The target is a transcriptional regulator with an XRE-family HTH domain from Microbacteriaceae.

Target sequence: MSEKDRLMDDASQATASTRPERLWRHLVGEQLRGIRTERGETLRDVAARAAVSPQYLSEIERGHKEPSSEILAALGESLDTTLLDLTNGVADRLRSATASRGEFTLAA

Starting binder sequence: STKEKYISAFKEEYREAVKENPDLSEEEKVFIMLKLLKKYEEIMKASGVSEELADNIVAYIILDYVKNNQ

Modelled complex:
């Protein structure tokens, strides 16, 4: 599998049909939302502790905004987790997505 | 290739940042990695790299980081 010029046509099995749009931005958001809902906390409470607006947190959770590492650290603190744990969780989601769609040309 | 170019550049810059700060904790190393990742996303966007390719490069960097830095 060439990861070079062929990466661009891995729009999954449809070109390849799978696309990498479920990547970092969306998976970070999914991870944060997963932790927040597991803890039974509202957007308002988590956002207040992290000094961001609930709207901004909502946008992050939905993958519409990519937070800086400073914002991620603050959200991690608010959710009683670490950047390391967040990163590991995103990596797990990436591996799961890759396994589901077959190879999407990511060399891990 | 474009992918190899950005990955190599990212890894070199990360290695130098960590080398310059020998007492970094794991959390501080992850912070640096994420800060550089966002920097490289901006570089790739400014250089005309498609969002799809940039996302693939970012995914590779994250998976490689976790594999090699736990």
């Amino acid at each position: 599998m060439s990861e070079k010029d062929r990466l661009m046509d891995d729009a999954s099995q449809a070109t390849a049909s799978t696309r990498p749009e479920r990547l970092w931005r969306h998976l970070v958001g999914e991870q944060l939302r997963g932790i927040r809902t597991e803890r039974g906390e509202t957007l308002r409470d988590v956002a207040a502790r992290a000094a961001v607006s609930p709207q901004y947190l909502s946008e992050i959770e939905r993958g519409h905004k990519e937070p800086s590492s400073e914002i991620l650290a603050a959200l991690g603190e608010s959710l009683d987790t670490t950047l390391l744990d967040l990163t590991n969780g995103v990596a797990d989601r990436l591996r799961s997505a890759t396994a589901s769609r077959g190879e999407f040309t990511l060399a891990a | 290739s474009t992918k190899e170019k950005y990955i190599s550049a990212f890894k070199e810059e990360y290695r130098e940042a960590v080398k310059e700060n020998p007492d970094l904790s794991e959390e501080e190393k992850v912070f640096i990695m994420l800060k550089l990742l966002k920097k490289y996303e901006e570089i790739m966007k400014a250089s005309g790299v498609s969002e799809e390719l940039a996302d693939n490069i970012v995914a590779y960097i994250i998976l490689d980081y976790v594999k090699n830095n736990q």

All structures and effects on binding described here are computed, not measured.

## Design 1: F31Q+K67V

In the starting binder, which is the first incumbent, F31 rests against target S69, E70 and L83, while K67 has no stable partner. With both replaced, predicted affinity decreases sharply. Q31 hydrogen-bonds to target S69, V67 grazes R95, and the binder moves. The polar contact probably cannot make up for the ring's packing, although the replacements are not separated.

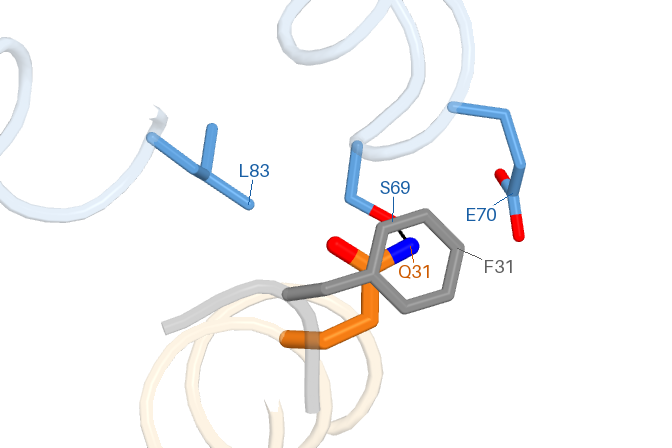
F31Q beside target S69, E70 and L83, with the old side chain gray, the new one orange and target residues blue. Dashes in these pictures mark polar contacts in a single prediction; the text counts only contacts that most of the models share.

## Design 2: F31R+D55L

The F31 ring is replaced along with D55, which lies against target L23. The result is a large decrease in predicted affinity. R31 only brushes target S69 and L83, and L55 turns to P20 and E21. Lost aromatic packing is again a plausible cause.

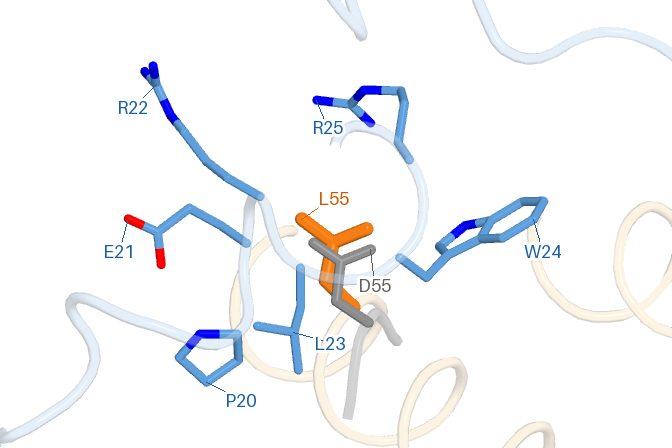
D55L near target P20, E21 and L23.

## Design 3: E26F+V58Y

Binder E26 makes no lasting contact, and V58 sits against target W24. Predicted affinity decreases steeply, and the binder cannot be placed reliably. Tyrosine may be too bulky beside the tryptophan, but either replacement could be responsible.

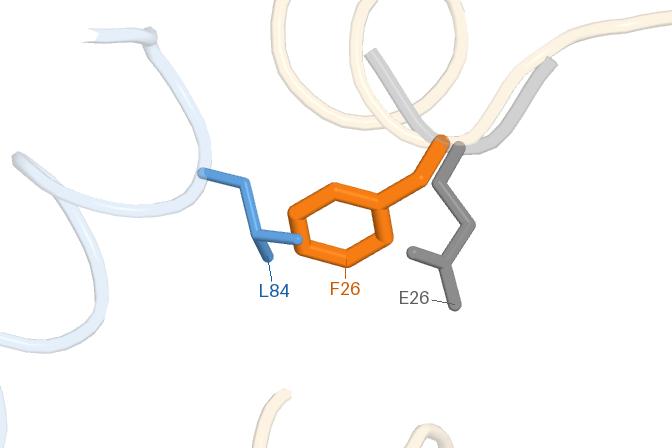
E26F near target L84, overlaid on the incumbent's pose.

## Design 4: M33Y+V66E

Binder M33 grazes target T87, and V66 meets A91. Replacing both decreases predicted affinity greatly. Y33 finds no partner, while binder E66 forms a salt bridge with target R95 but also approaches the acidic D92. Repulsion and lost nonpolar contact at A91 may outweigh the bridge.

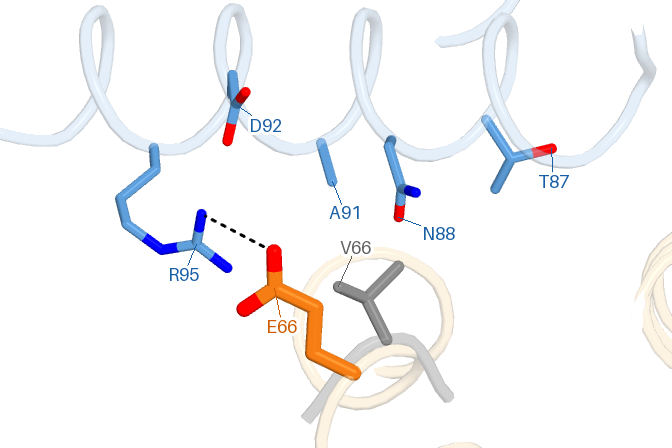
V66E among target A91, D92 and R95.

## Design 5: D55L+Q70K

Binder D55 contacts target L23, whereas Q70 lies in a loop away from any steady partner. Predicted affinity decreases. L55 touches target P20 and L23, and K70 remains unengaged. Binder K38 loses its hydrogen bond to the target E66 backbone, and L63 leaves L94, so added packing at 55 may be offset elsewhere.

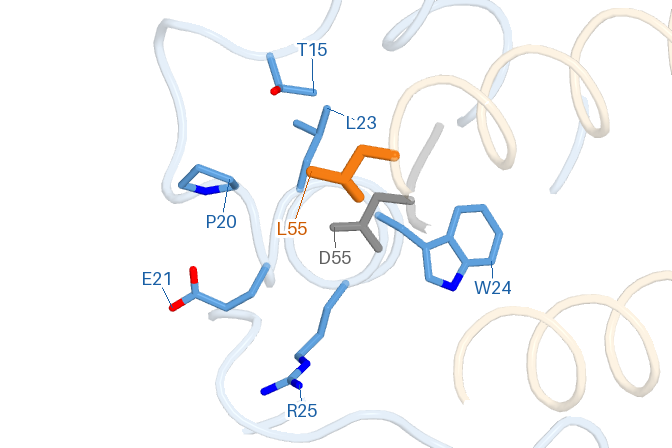
D55L with target P20, L23 and W24.

## Design 6: L37F+L63D

Binder L37 touches target W24, and L63 nestles among A91, L94, R95 and L106. This pair brings a large decrease in predicted affinity, leaving no dependable model of the complex. A charge in the mostly nonpolar site around 63 is a likely cause, though F37 may contribute.

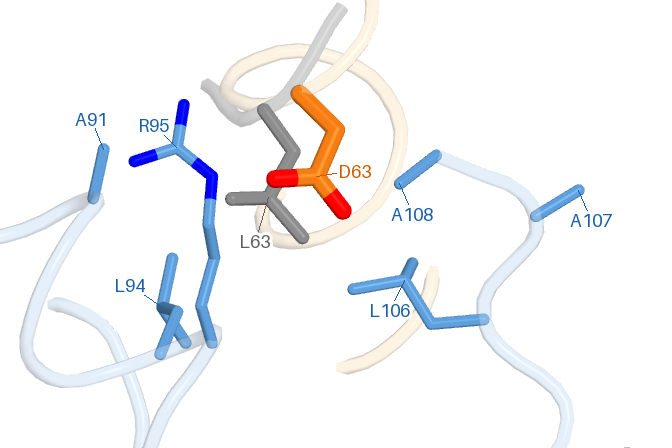
L63D among target A91, L94, R95 and L106, overlaid on the incumbent's pose.

## Design 7: K3G+E27R

Binder K3 skims target T105 to A107. E27 lies against target T82 and L83 and hydrogen-bonds to the backbone of L83 and L84. Predicted affinity decreases with these replacements. The binder repositions, with G3 bonding backbone to backbone with target L106 and R27 pairing with E77. These gains probably fail to replace the carboxylate's backbone hydrogen bonds.

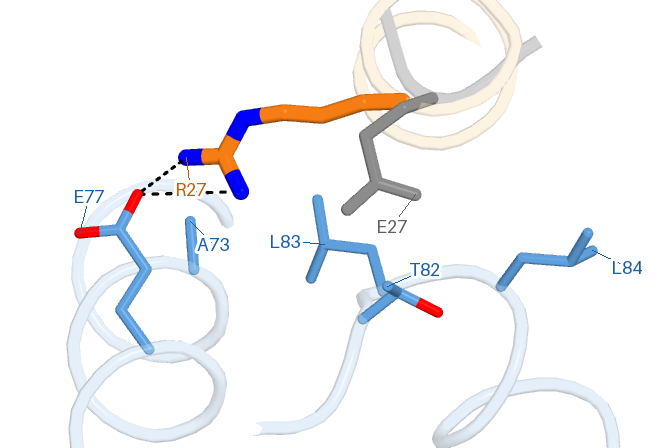
E27R near target E77, T82, L83 and L84.

## Design 8: L34I+D55V

Binder L34 lies against target W24 and L83, and D55 against L23. Here predicted affinity decreases. I34 keeps the same partners and V55 adds target P20, but binder V58 loses W24. Both new side chains are β-branched and may suit the helices less well, although the contacts give no clear explanation.

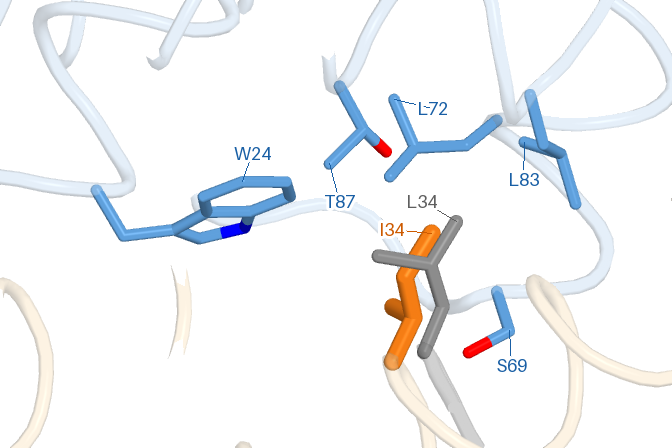
L34I between target W24 and L83.

## Design 9: L34K

Only L34, the neighbor of target W24 and L83, changes. Predicted affinity decreases drastically, and the binding arrangement becomes uncertain. The likely cost is burying a charge between hydrophobic side chains.

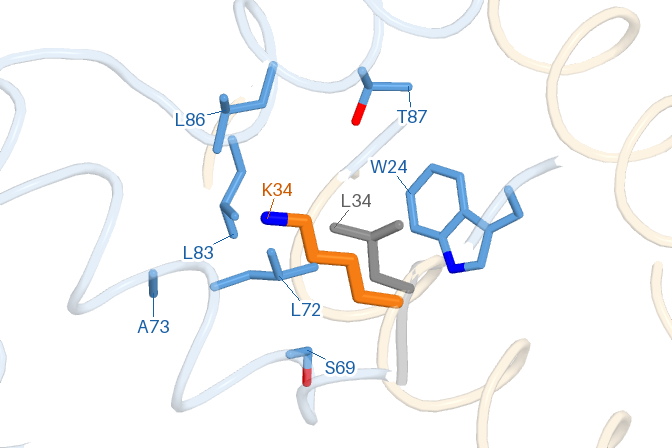
L34K near target W24 and L83, overlaid on the incumbent's pose.

## Design 10: L34M+L53V

Binder L34, spanning target W24 and L83, is replaced together with L53, which has no regular target contact. A large decrease in predicted affinity follows. M34 retains target L83 but not W24, and the binder shifts. The site may need leucine's shape as well as its hydrophobicity, though V53 could also disturb the fold.

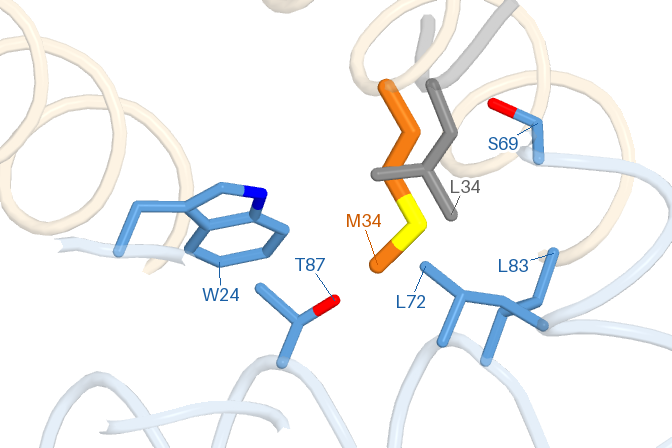
L34M with target W24 and L83.

## Design 11: V30S+M33F

Binder V30 covers target L83 and L84, while M33 just reaches T87. Predicted affinity decreases severely, with no trustworthy placement of the binder. Serine would cover the leucines poorly, but its effect is not isolated.

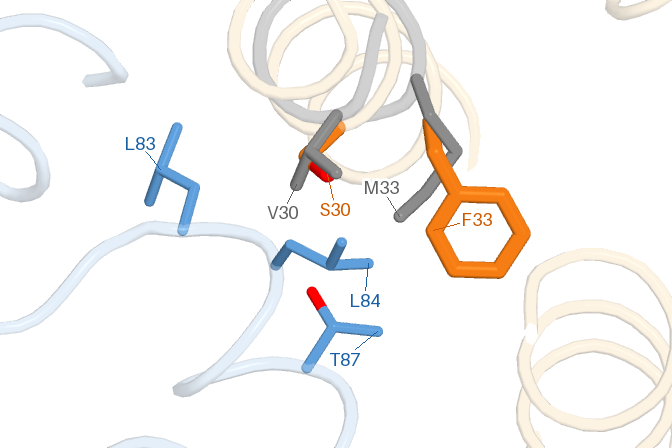
V30S+M33F near target L83, L84 and T87.

## Design 12: L63E

Binder L63, in contact with target A91, L94, R95 and L106, is now replaced alone. Predicted affinity decreases sharply, and the complex cannot be modelled reliably. Despite the nearby arginine, this site appears to need a nonpolar residue, consistent with design 6.

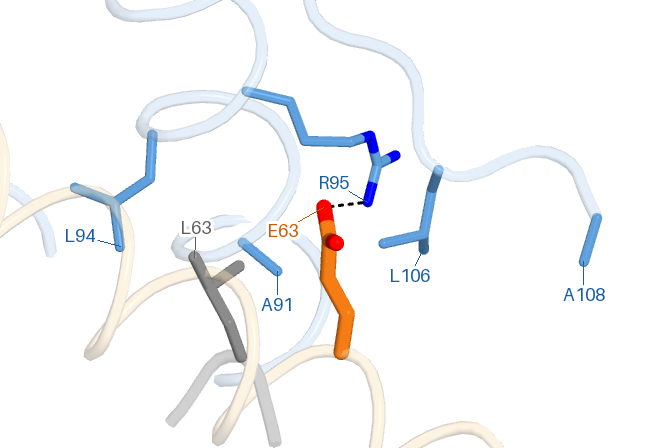
L63E among target A91, L94, R95 and L106.

## Design 13: E51D+V58I

Binder E51 lacks a persistent contact, and V58 touches target W24. Predicted affinity increases, and this design becomes the incumbent. I58 stays against target W24 and D51 brushes E21, while binder D55 gains E21 and V66 gains T87. The extra carbon at 58 may fill space beside the tryptophan, but neither replacement can be credited alone.

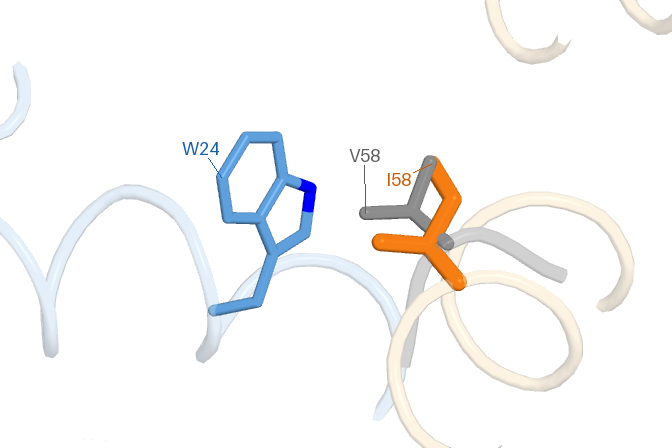
V58I beside target W24.

## Design 14: E41D

In the incumbent, E41 forms a salt bridge with target R25 and lies near the similarly charged E66. Shortening it increases predicted affinity, so E41D is carried forward. D41 pairs with target R22 instead, and binder L63 gains contact with F104. Target E66 remains close, so the benefit probably reflects better salt-bridge geometry more than relief of repulsion.

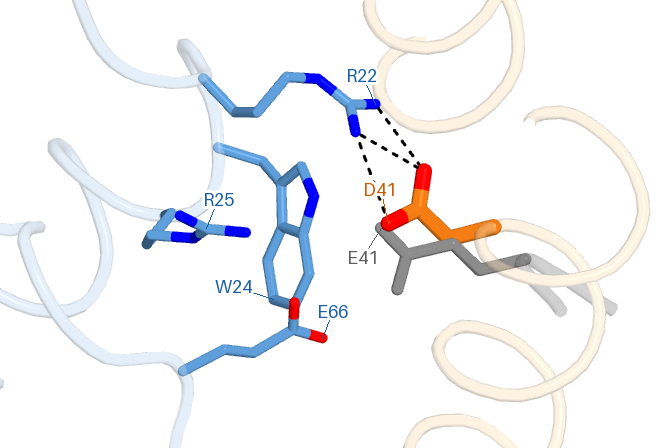
E41D among target R22, W24, R25 and E66.

## Design 15: E27D

Binder E27 rests on target T82 and L83, hydrogen-bonding to T82 and to the backbone of L83 and L84. With aspartate, predicted affinity decreases greatly. D27 keeps the packing and backbone bonds but loses the hydrogen bond to T82. That loss may contribute, but it hardly explains so large an effect.

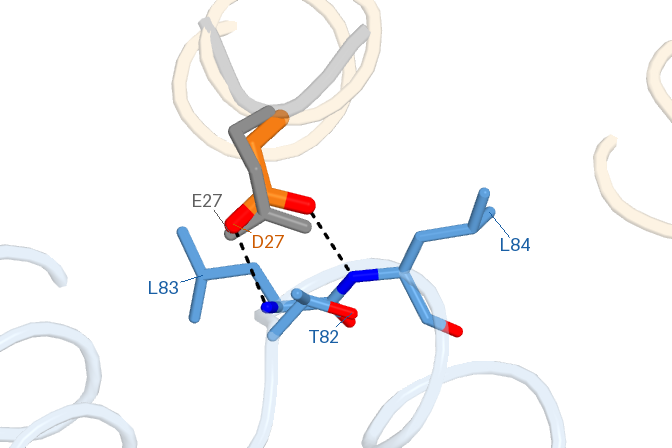
E27D at target T82, L83 and L84, with the incumbent overlaid on the new pose.

## Design 16: E27D+K45D

The same replacement at E27 is combined with one at K45, whose positive charge sits near target R22. Predicted affinity increases, making this the new incumbent. D27 behaves as before, and D45 contacts target P20. Binder D41 now lies against target R22 and hydrogen-bonds to W24, which L37 also touches. Comparison with design 15 points to K45D, probably because removing the repulsion lets this end of the helix settle against the target.

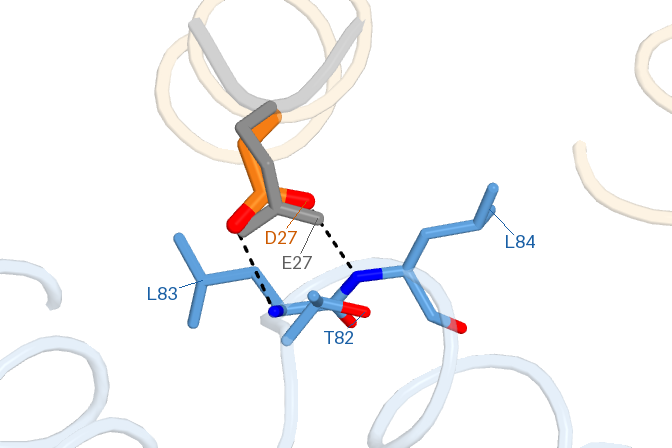
E27D beside target T82, L83 and L84.

## Design 17: M33F+I61L

Binder M33 makes marginal contact with target T87, and I61 has no consistent partner. Predicted affinity is essentially unchanged, and the incumbent stays. Neither new residue engages the target. Tolerance of F33 suggests that V30S was the costly replacement in design 11, although the background differs.

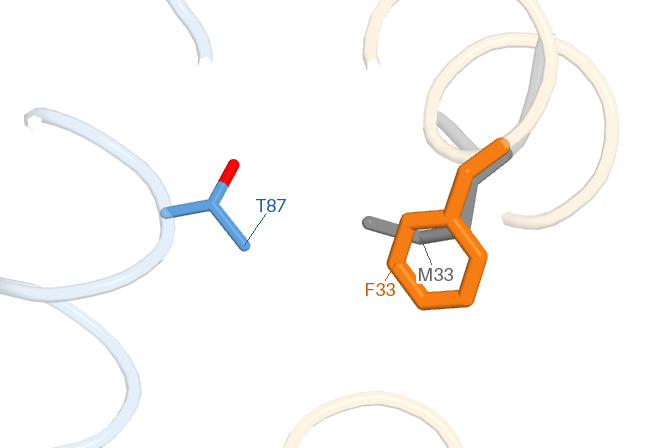
M33F near target T87.

## Design 18: A54N

Binder A54 lightly touches target R22. Asparagine here decreases predicted affinity. N54 presses on target R22, while binder L37 and D41 lose their W24 contacts and D45 loses P20. The larger side chain may crowd the arginine and unsettle its surroundings.

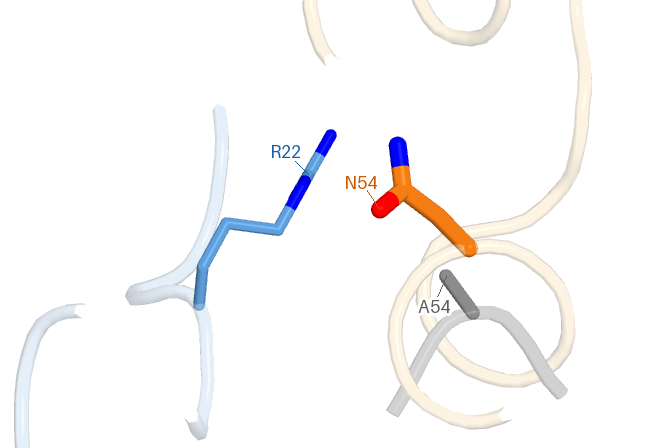
A54N beside target R22.

## Design 19: F31L

Binder F31 still lies across target S69, E70 and L83. Predicted affinity decreases on replacing it. L31 keeps target S69 and L83 but not E70, and hydrogen bonds from binder K35 to S69 and from D41 to W24 disappear. Leucine probably covers this patch less fully than the ring.

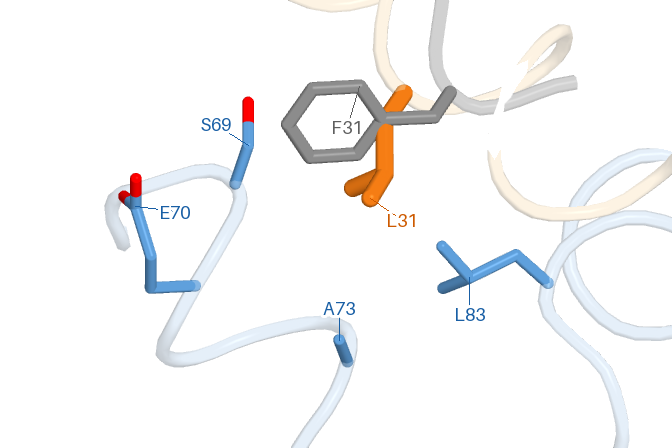
F31L with target S69, E70 and L83.

## What the target favors

Design 16 is the best overall, carrying E27D+E41D+K45D+E51D+V58I. Its modelled interface is confident, and its predicted affinity is far higher than that of the starting binder.

Final binder sequence: STKEKYISAFKEEYREAVKENPDLSEDEKVFIMLKLLKKYDEIMDASGVSDELADNIIAYIILDYVKNNQ

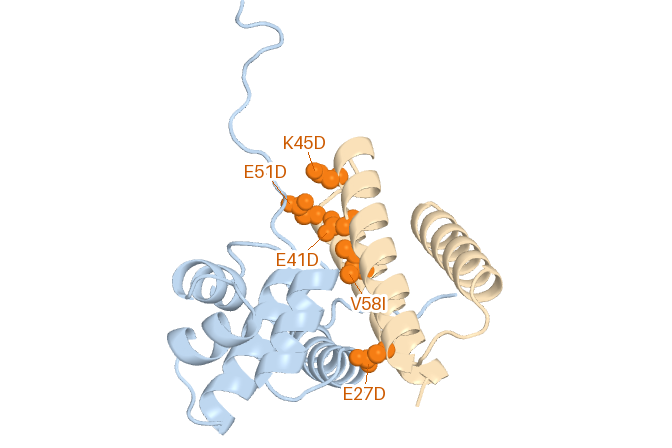
The final complex, with the target pale blue, the binder pale orange and side chains that differ from the start as orange spheres.

The predictions favor a hydrophobic center on the binder's second and third helices. V30 covers target L83 and L84, an aromatic F31 spans S69, E70 and L83, and L37, I58 and I62 surround W24. Leucine is preferred at 34, although its contacts are not prominent in the final model. Nonpolar L63 and V66 suit the target helix around A91.

At the edges, the predictions favor acidic residues. A carboxylate at binder 27 bonds to the backbone of target L83 and L84, with aspartate succeeding only alongside K45D. Binder D41, D45 and D51 suit the region around target R22, where position 54 is best kept small. Binder K35 and K38 complement target E70 and E66.

The predictions argue against charges at binder 34 or 63, losing the ring at 31, and positive charge near target R22. Designs with polar 30, bulky 58, acidic 66 or hydrophobic 55 also have lower predicted affinity, although each of these appears only with a second replacement.